The target is a probable nicotinate-nucleotide adenylyltransferase from Helicobacter, a member of an enzyme family involved in NAD biosynthesis. The site combines a helical surface with neighbouring loops, mixing nonpolar patches with charged side chains.

Target sequence: MQNIAVFGGSFDPPHLGHLEIIQSVFRFLTIEKLFVVPAFLNPFKTHSLFSPQKRLEWLKILTQDMPLPIEILDFEINQNKPTPTIETINFIQHTYKPQKIYLILGADNLKNLTKWHQYKNLKNQVEFVIIPRAHYKIDSKYQALPVEKIPISSTQIKEMLDKQDSKALEFIPKMILNDILKETNCKTIDKRLSILSNNS

Starting design, an 80-residue minibinder: MTREELAKEAVRRAKAKFPVASKVKDKVKVKEGYLYIAFFFKNGKGKPKYAPIFALEANLDKLLKEAEKVMKEIEKEVNA

Folding the sequences together gives this model.
Amino acid sequence: MQNIAVFGGSFDPPHLGHLEIIQSVFRFLTIEKLFVVPAFLNPFKTHSLFSPQKRLEWLKILTQDMPLPIEILDFEINQNKPTPTIETINFIQHTYKPQKIYLILGADNLKNLTKWHQYKNLKNQVEFVIIPRAHYKIDSKYQALPVEKIPISSTQIKEMLDKQDSKALEFIPKMILNDILKETNCKTIDKRLSILSNNS
Amino acid sequence: MTREELAKEAVRRAKAKFPVASKVKDKVKVKEGYLYIAFFFKNGKGKPKYAPIFALEANLDKLLKEAEKVMKEIEKEVNA
Repeated sequence: MQNIAVFGGSFDPPHLGHLEIIQSVFRFLTIEKLFVVPAFLNPFKTHSLFSPQKRLEWLKILTQDMPLPIEILDFEINQNKPTPTIETINFIQHTYKPQKIYLILGADNLKNLTKWHQYKNLKNQVEFVIIPRAHYKIDSKYQALPVEKIPISSTQIKEMLDKQDSKALEFIPKMILNDILKETNCKTIDKRLSILSNNS
Repeated sequence: MTREELAKEAVRRAKAKFPVASKVKDKVKVKEGYLYIAFFFKNGKGKPKYAPIFALEANLDKLLKEAEKVMKEIEKEVNA
């Protein structure tokens, strides 16, 4: 019998809050494997500060030493476009044939969850497990993870980095910190790469 | 005491309080700014289970209390 969990997100950048979520999944769910699935994100005007390849690399670095059965799945990145969650779930169902899938998502997603592409099919294939977020209530019908130690988001970290606020260092794991600072130092990395390589 | 020594001491003290500890493996991983303690065991049906602890600081009293809580949960699952 194989119960698995799927934790999708931008991970832009990965941070200590993501690591807390990963361990809480194993602590509070009975699963044989966790798939961590970084999104390919390419909206105009940058909802992604870091490239998909860097985010994938950083997740691998952060999880390789964890003594837990974690797999970083490059499926969505390899699509080279925004990928609806149902497509990722269908891939996992076909490839691994699990008996049960727990889909891990933040409470901020609940308002729009029923608008997700093929929501009815998704709902029939997974059990939703909710990560609490400040100021978001979770309907009692959903299971929630007791995750409250590190109240930080990637958006807050990106704002701190933009302001060169050293508090960002408290939330970014040391193993990837220098690479993150290099990617954001003094000039927007995406703008610099666009200028230097301009349609290479 | 180093952060690793504190975490290993917390694990040792917690496991010493529970006979089920003979069926529980542990691993401590210390990183700059955080640490893991992971317990590995089989439940009453022989299914492998994981019970990690994630901590930002190495405080012996806090780690011991959390490790004892985890060991109580493990005891219930092994004996279920």

All structures and outcomes here are computed, and none has been checked by experiment. Each variant carries one or more edits to the binder and is compared with the baseline, the best design up to that point.

## Variant 1: position 66

Glutamine in place of Glu66, in the binder's third helix, gives a large predicted loss. The glutamate forms salt bridges with target Arg27 and Lys149, whereas the variant has no reliable placement on the target. Glutamine is similar in size but neutral, which suggests that the negative charge is what matters beside these basic residues.

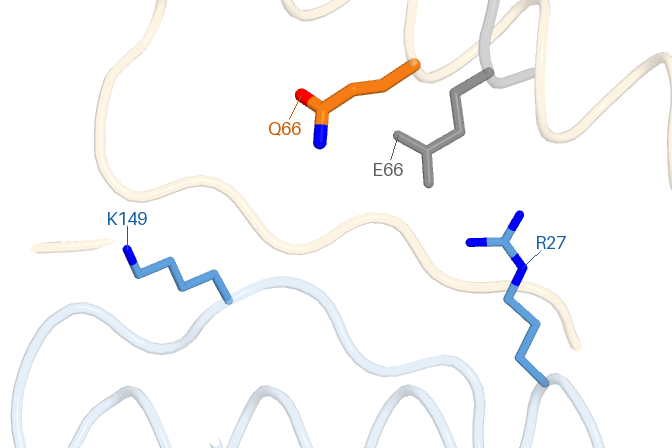
Glutamine in place of Glu66 near target Arg27 and Lys149, with the old side chain gray, the new one orange and target residues blue. Throughout, dashed lines are the polar contacts of just the one model drawn; the text goes by what most predictions agree on, which may be fewer bonds.

## Variant 2: position 29

With serine in place of Lys29 in the first strand, the design comes out far behind in the prediction. The lysine only grazes target Asp65, yet the serine variant cannot be positioned with confidence. Longer-range charge attraction may contribute, but so slight a contact does not explain the result.

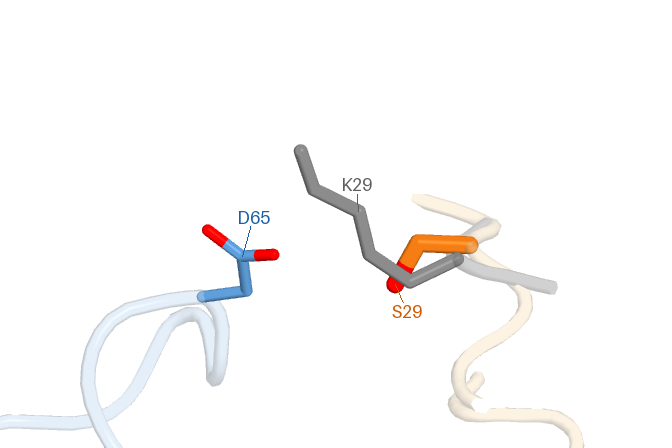
Serine in place of Lys29, overlaid on the baseline pose beside target Asp65.

## Variant 3: positions 36 and 54

Histidine in place of Tyr36 and proline in place of Phe54 together bring a large predicted loss. In the baseline, Tyr36 on the second strand rests against target Met66. Phe54 on the third strand covers target Leu19, Glu20, Gln23 and Ile150, and its backbone hydrogen-bonds to target Lys149. No dependable complex emerges for the variant. Proline lacks both the aromatic ring and a backbone NH and could distort the strand, although the effects of the edits cannot be separated.

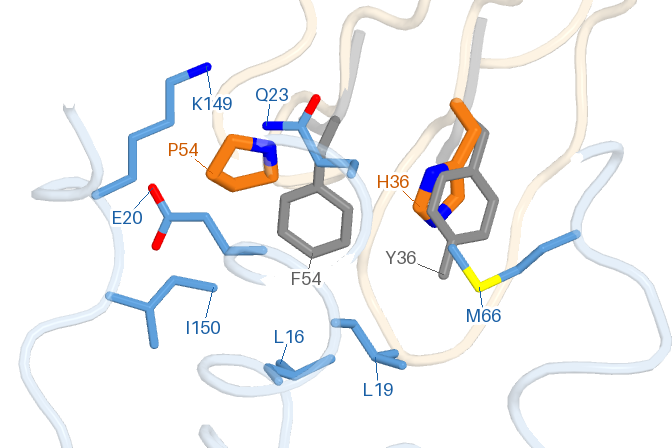
Proline in place of Phe54 and histidine in place of Tyr36, overlaid on the baseline pose near target Leu19, Gln23, Met66 and Ile150.

## Variant 4: position 52

Serine in place of Pro52, on the third strand, falls far behind in the prediction. The proline ring sits among target Gln23, Phe26, Arg27 and Leu68; with serine, the binder's location becomes uncertain. A small, polar, more flexible residue probably supplies neither the nonpolar surface nor the backbone shape that this spot favors.

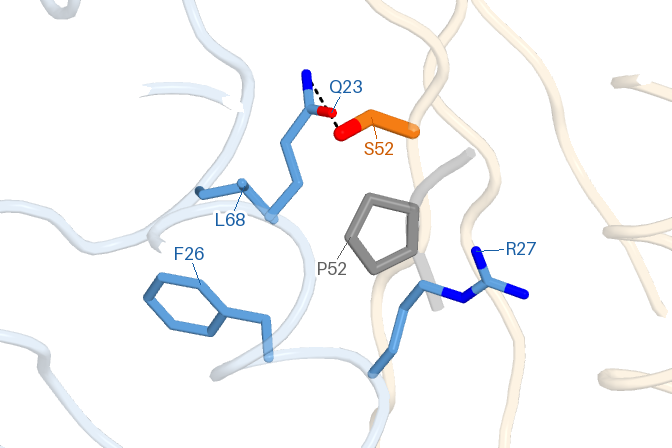
Serine in place of Pro52 among target Gln23, Phe26, Arg27 and Leu68.

## Variant 5: positions 56 and 73

Phenylalanine in place of Leu56, combined with tyrosine in place of Glu73, produces a large predicted loss. The binder's loop residue Leu56 leans on target Ile150, and Glu73 in its third helix pairs with target Arg27. The variant's contacts cannot be assigned reliably. Crowding at the loop, removal of the salt bridge or both could be responsible.

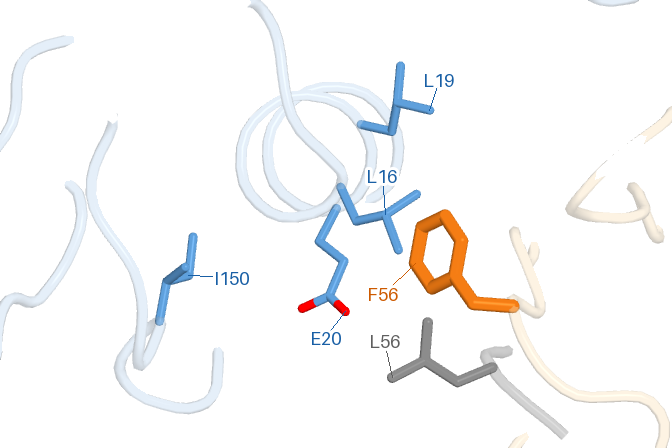
Phenylalanine in place of Leu56 near target Leu16, Leu19, Glu20 and Ile150.

## Variant 6: position 52

Aspartate in place of Pro52 leaves the design far behind in the prediction. The ring's fit against target Gln23, Phe26, Arg27 and Leu68 gives way to an unresolved arrangement. Although a carboxylate might attract the arginine, it is costly to bury beside nonpolar groups. Taken with the serine result, this points to a preference for proline's rigid hydrocarbon ring.

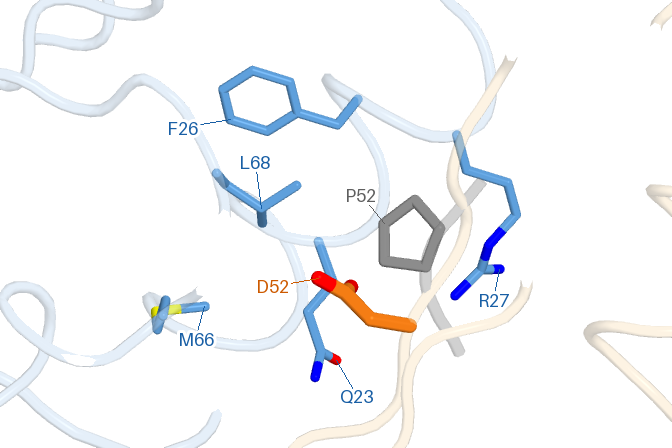
Aspartate in place of Pro52, with target Gln23, Phe26, Arg27, Met66 and Loop residue Leu68.

## Variant 7: position 50

Leucine in place of Tyr50, on the third strand, results in a large predicted loss. The tyrosine lies against target Phe26, Leu68 and Pro69, while the leucine variant finds no convincing seat. Leucine is chemically suited to such a nonpolar patch, so shape or reach may be what it lacks in this baseline.

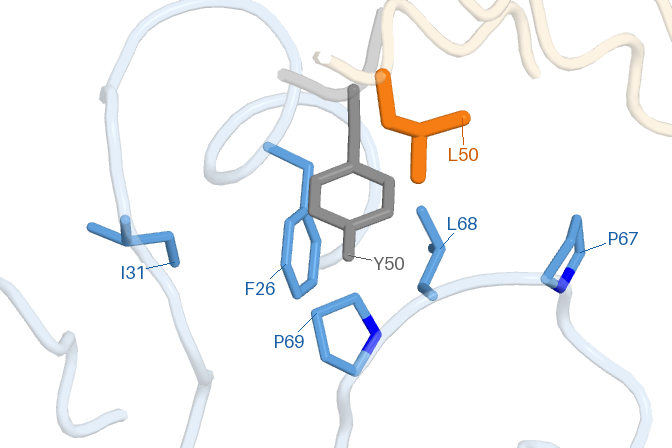
Leucine in place of Tyr50 near target Phe26, Leu68 and Pro69.

## Variant 8: position 49

With phenylalanine in place of Lys49 on the third strand, the predicted loss is large. Lysine lies along target Thr30 and hydrogen-bonds to it; the variant yields no trustworthy interface. A phenyl ring cannot donate that bond, which suggests that this position needs a polar tip.

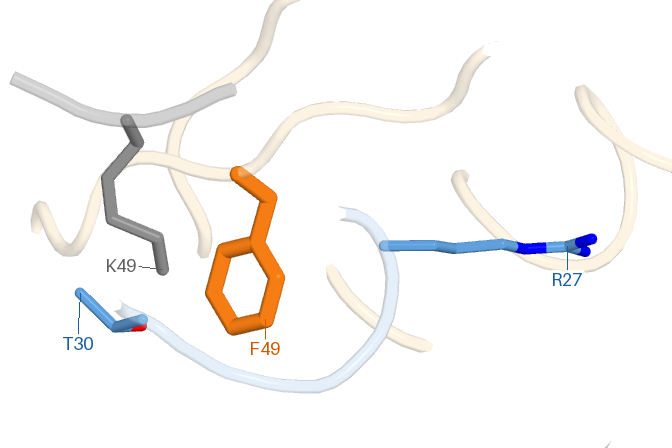
Phenylalanine in place of Lys49 beside target Arg27 and Thr30.

## Variant 9: position 69

Tyrosine in place of Lys69, in the third helix, comes out far behind in the prediction. The lysine sits close to target Arg27, so removing its like charge might be expected to help, yet the modelled complex becomes unreliable. The contacts do not account for this.

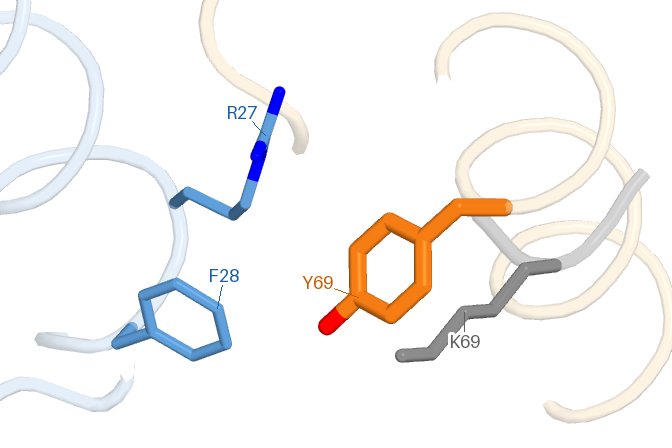
Tyrosine in place of Lys69 beside target Arg27 and Phe28.

## Variant 10: position 31

Putting tyrosine in place of Lys31 on the first strand causes a large predicted loss. Lysine forms a salt bridge with target Asp65 and touches target Met175, and without it the binder's orientation is unclear. Tyrosine could offer nonpolar contact but cannot replace the charge, the likelier missing feature.

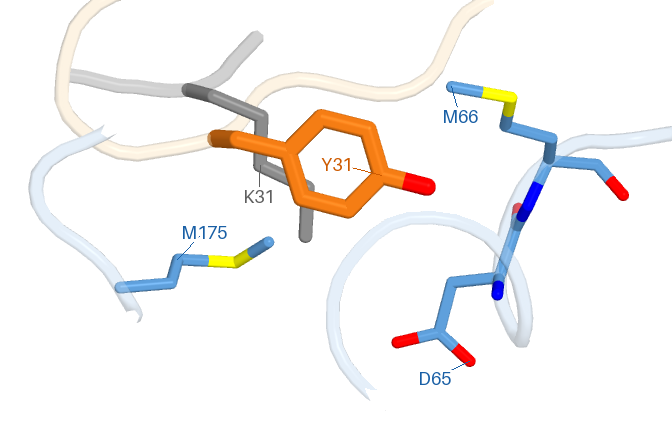
Tyrosine in place of Lys31 near target Asp65, Met66 and Met175.

## Variant 11: position 49

Arginine in place of Lys49 comes out far ahead in the prediction. Where lysine hydrogen-bonds to target Thr30, arginine still rests on that residue but bonds to the backbone of target Phe26, Arg27 and Leu29. Its broad guanidinium group plausibly caps the carbonyl oxygens left exposed where the target helix ends, something phenylalanine could not do. This variant becomes the baseline.

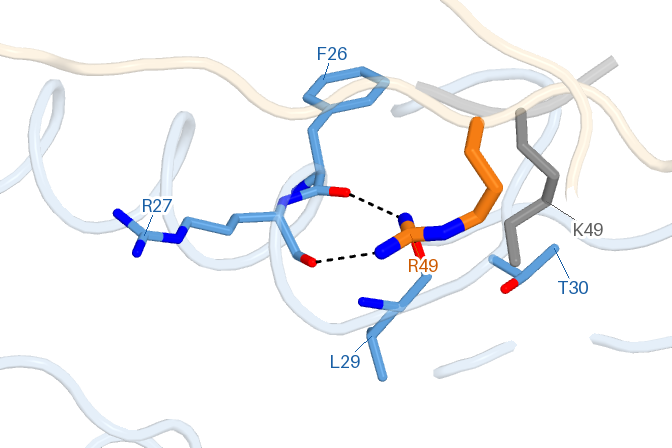
Arginine in place of Lys49, with target Phe26, Arg27, Leu29 and Thr30.

## Variant 12: positions 32 and 53

Aspartate in place of Glu32 and arginine in place of Ile53 give a large predicted loss. Glu32, in a binder loop, lies against target Lys174, while Ile53 on the third strand makes no persistent target contact. The variant lacks a well-defined docking position. The shorter acid may lose reach, or arginine may disturb the binder's own packing; neither edit is tested alone.

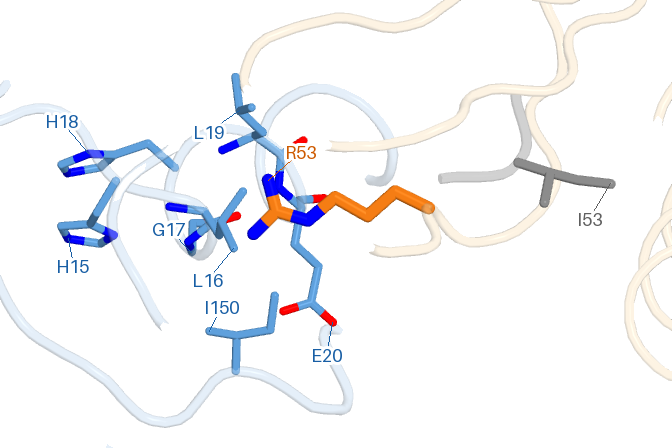
Arginine in place of Ile53, overlaid on the baseline pose near target Leu16, Leu19, Glu20 and Ile150.

## Variant 13: positions 49 and 50

Lysine in place of Arg49, together with proline in place of Tyr50, falls far behind in the prediction. The edits remove the arginine that bonds to the target backbone and the tyrosine that covers target Phe26, Leu68 and Pro69, and no credible complex remains. The return to lysine undoes a large predicted gain, and proline may add to the cost by disrupting the strand.

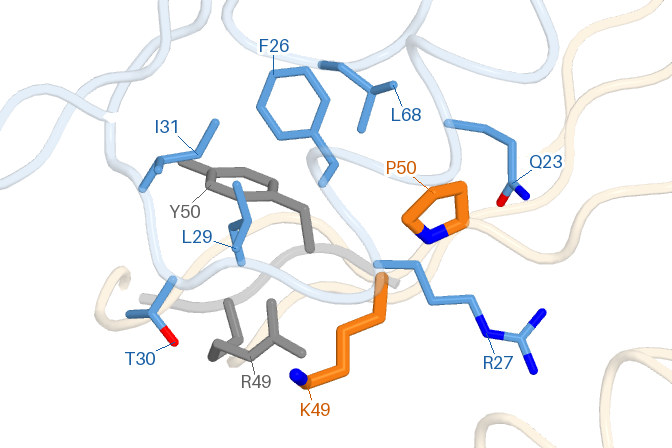
Proline in place of Tyr50 and lysine in place of Arg49, overlaid on the baseline pose near target Phe26, Arg27, Thr30 and Leu68.

## Variant 14: position 33

Aspartate in place of Gly33, in the loop after the first strand, brings a predicted gain. Glycine has no lasting contact with the target, whereas aspartate settles against target Pro173 and Lys174 and hydrogen-bonds to the latter's backbone. A short carboxylate is well suited to accepting a bond from an exposed backbone NH, which may anchor this loop. The edit joins Arg49 in the baseline.

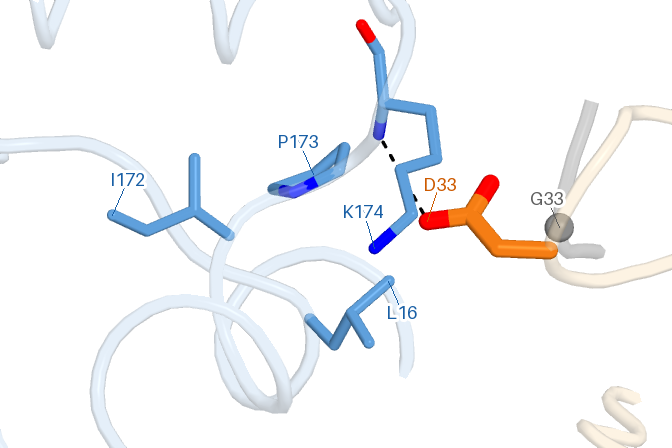
Aspartate in place of Gly33 near target Leu16, Ile172, Pro173 and Lys174.

## Variant 15: position 36

Serine in place of Tyr36 comes out about level in the prediction. Tyrosine contacts target Gln23 and Met66, while serine merely brushes the glutamine. The ring therefore seems to add little net benefit in this baseline, despite lying at the interface. The edit is not carried forward.

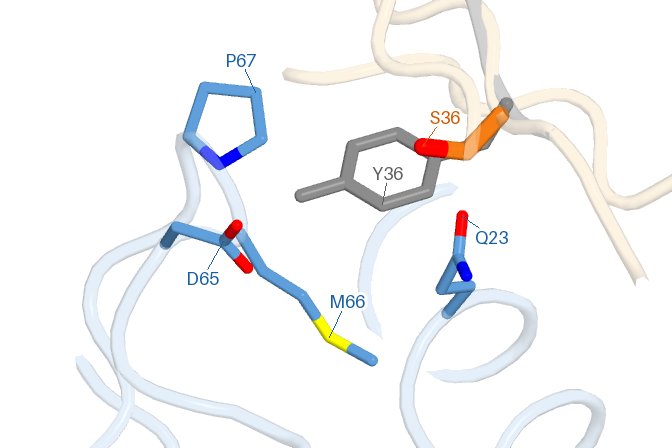
Serine in place of Tyr36, with target Gln23, Asp65, Met66 and Pro67.

## Variant 16: positions 43 and 54

With alanine in place of Asn43 and asparagine in place of Phe54, there is a large predicted loss. Position 43, on the second strand, gives up only a glancing contact with target Thr30. Position 54 loses its packing against target Leu19, Glu20 and Ile150 and its backbone bond to target Lys149, and now scarcely reaches target Gln23.

Other contacts shift too. Binder Asp33 trades its hydrogen bond to the backbone of target Lys174 for a salt bridge, and binder Tyr34 gains target Pro173 and Met175. Binder Glu32 and Leu56 lose touch with target Lys174 and Ile150, respectively. Removal of the phenyl ring is the likelier cause of the loss, though it is not isolated.

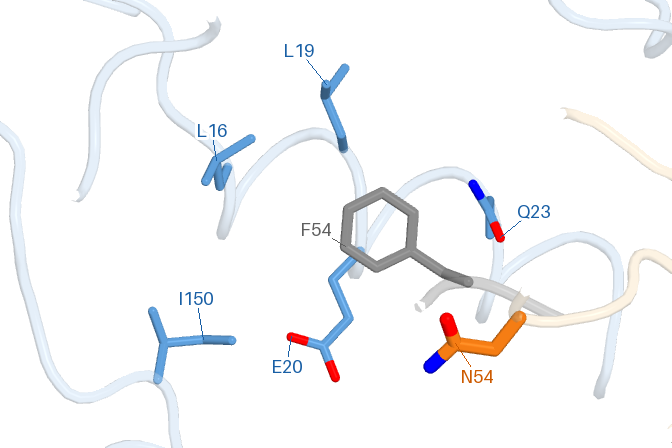
Asparagine in place of Phe54 near target Leu16, Leu19, Glu20, Gln23 and Ile150.

## Variant 17: positions 36 and 50

Leucine in place of Tyr36 and isoleucine in place of Tyr50 together come out ahead in the prediction. Leu36 keeps contact with target Met66 and exchanges target Gln23 for Pro67 and Leu68. Ile50 retains target Leu68 and Pro69 but loses Phe26, and the backbone of binder Pro52 gains a hydrogen bond to target Arg27.

Smaller aliphatic side chains may let the sheet fit more closely against this nonpolar target loop, but neither edit can be credited alone. The contrast with leucine at position 50 could reflect isoleucine's greater preference for strands or the other edits now present. Both edits enter the baseline.

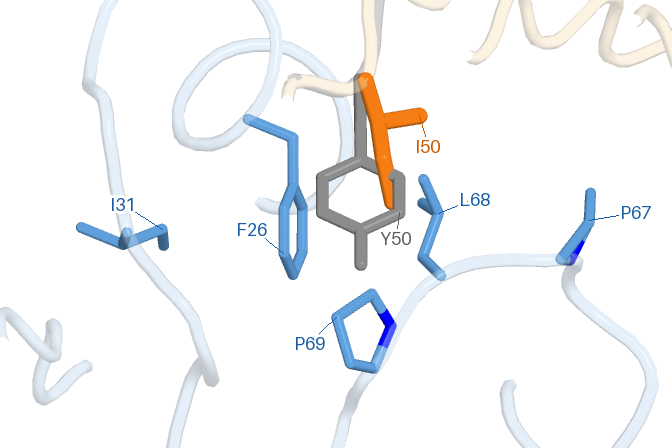
Isoleucine in place of Tyr50 near target Phe26, Leu68 and Pro69.

## Variant 18: position 33

Methionine in place of Asp33 gives a large predicted loss. Aspartate fits against target Pro173 and Lys174 and bonds to the backbone there, whereas the methionine variant cannot be placed with any certainty. The longer, nonpolar chain is a poor hydrogen-bond acceptor and, since glycine is tolerated here, may also be too bulky. The baseline keeps aspartate.

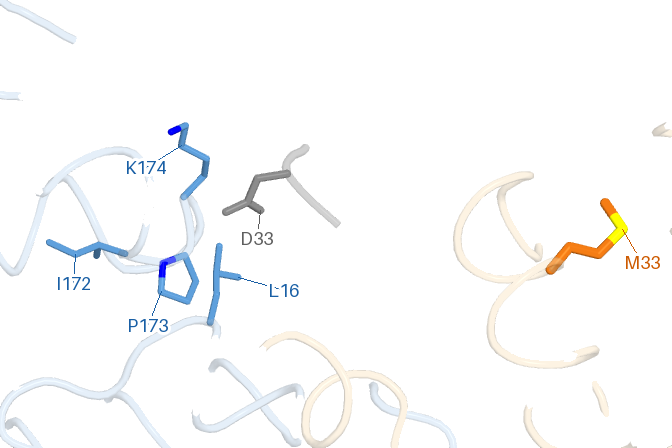
Methionine in place of Asp33, overlaid on the baseline pose near target Leu16, Ile172, Pro173 and Lys174.

## The resulting design

The best design overall is variant 17, with aspartate in place of Gly33, leucine in place of Tyr36, arginine in place of Lys49 and isoleucine in place of Tyr50. It comes out far ahead of the start in the prediction, and its interface is modelled with confidence.

Final sequence: MTREELAKEAVRRAKAKFPVASKVKDKVKVKEDYLLIAFFFKNGKGKPRIAPIFALEANLDKLLKEAEKVMKEIEKEVNA

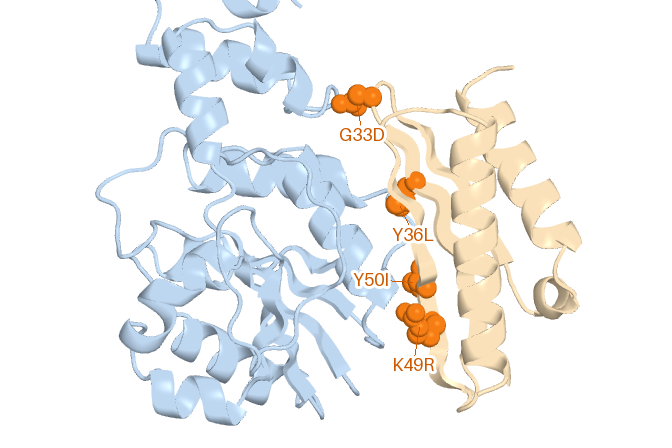
The whole final complex, with the target pale blue, the binder pale orange and side chains that differ from the start as orange spheres.

## What the predictions favor

The predictions favor polar side chains that hydrogen-bond to the target's backbone: arginine at binder position 49, facing target Phe26, Arg27 and Leu29, and aspartate at position 33, facing target Lys174. Between these anchors they favor nonpolar packing, with binder Pro52 and Phe54 against the target helix and the pair Leu36 and Ile50 against the target loop from Met66 to Pro69. Position 36 appears comparatively tolerant, since serine does about as well as tyrosine. Complementary charges are also favored, with binder Lys31 opposite target Asp65 and binder Glu66 opposite target Arg27. Binder Glu73 pairs with the same arginine, although its contribution is not isolated.

The predictions argue against removing those charges, putting bulky nonpolar residues at positions 33 and 49, or replacing Pro52 with a small polar residue. Paired edits also caution against proline at position 50 or 54 and asparagine at 54. In the starting design, leucine at position 50 and the replacements tried for Lys29 and Lys69 all bring large predicted losses, so neither suitable chemistry nor a faint or seemingly unfavorable contact ensures that an edit is safe.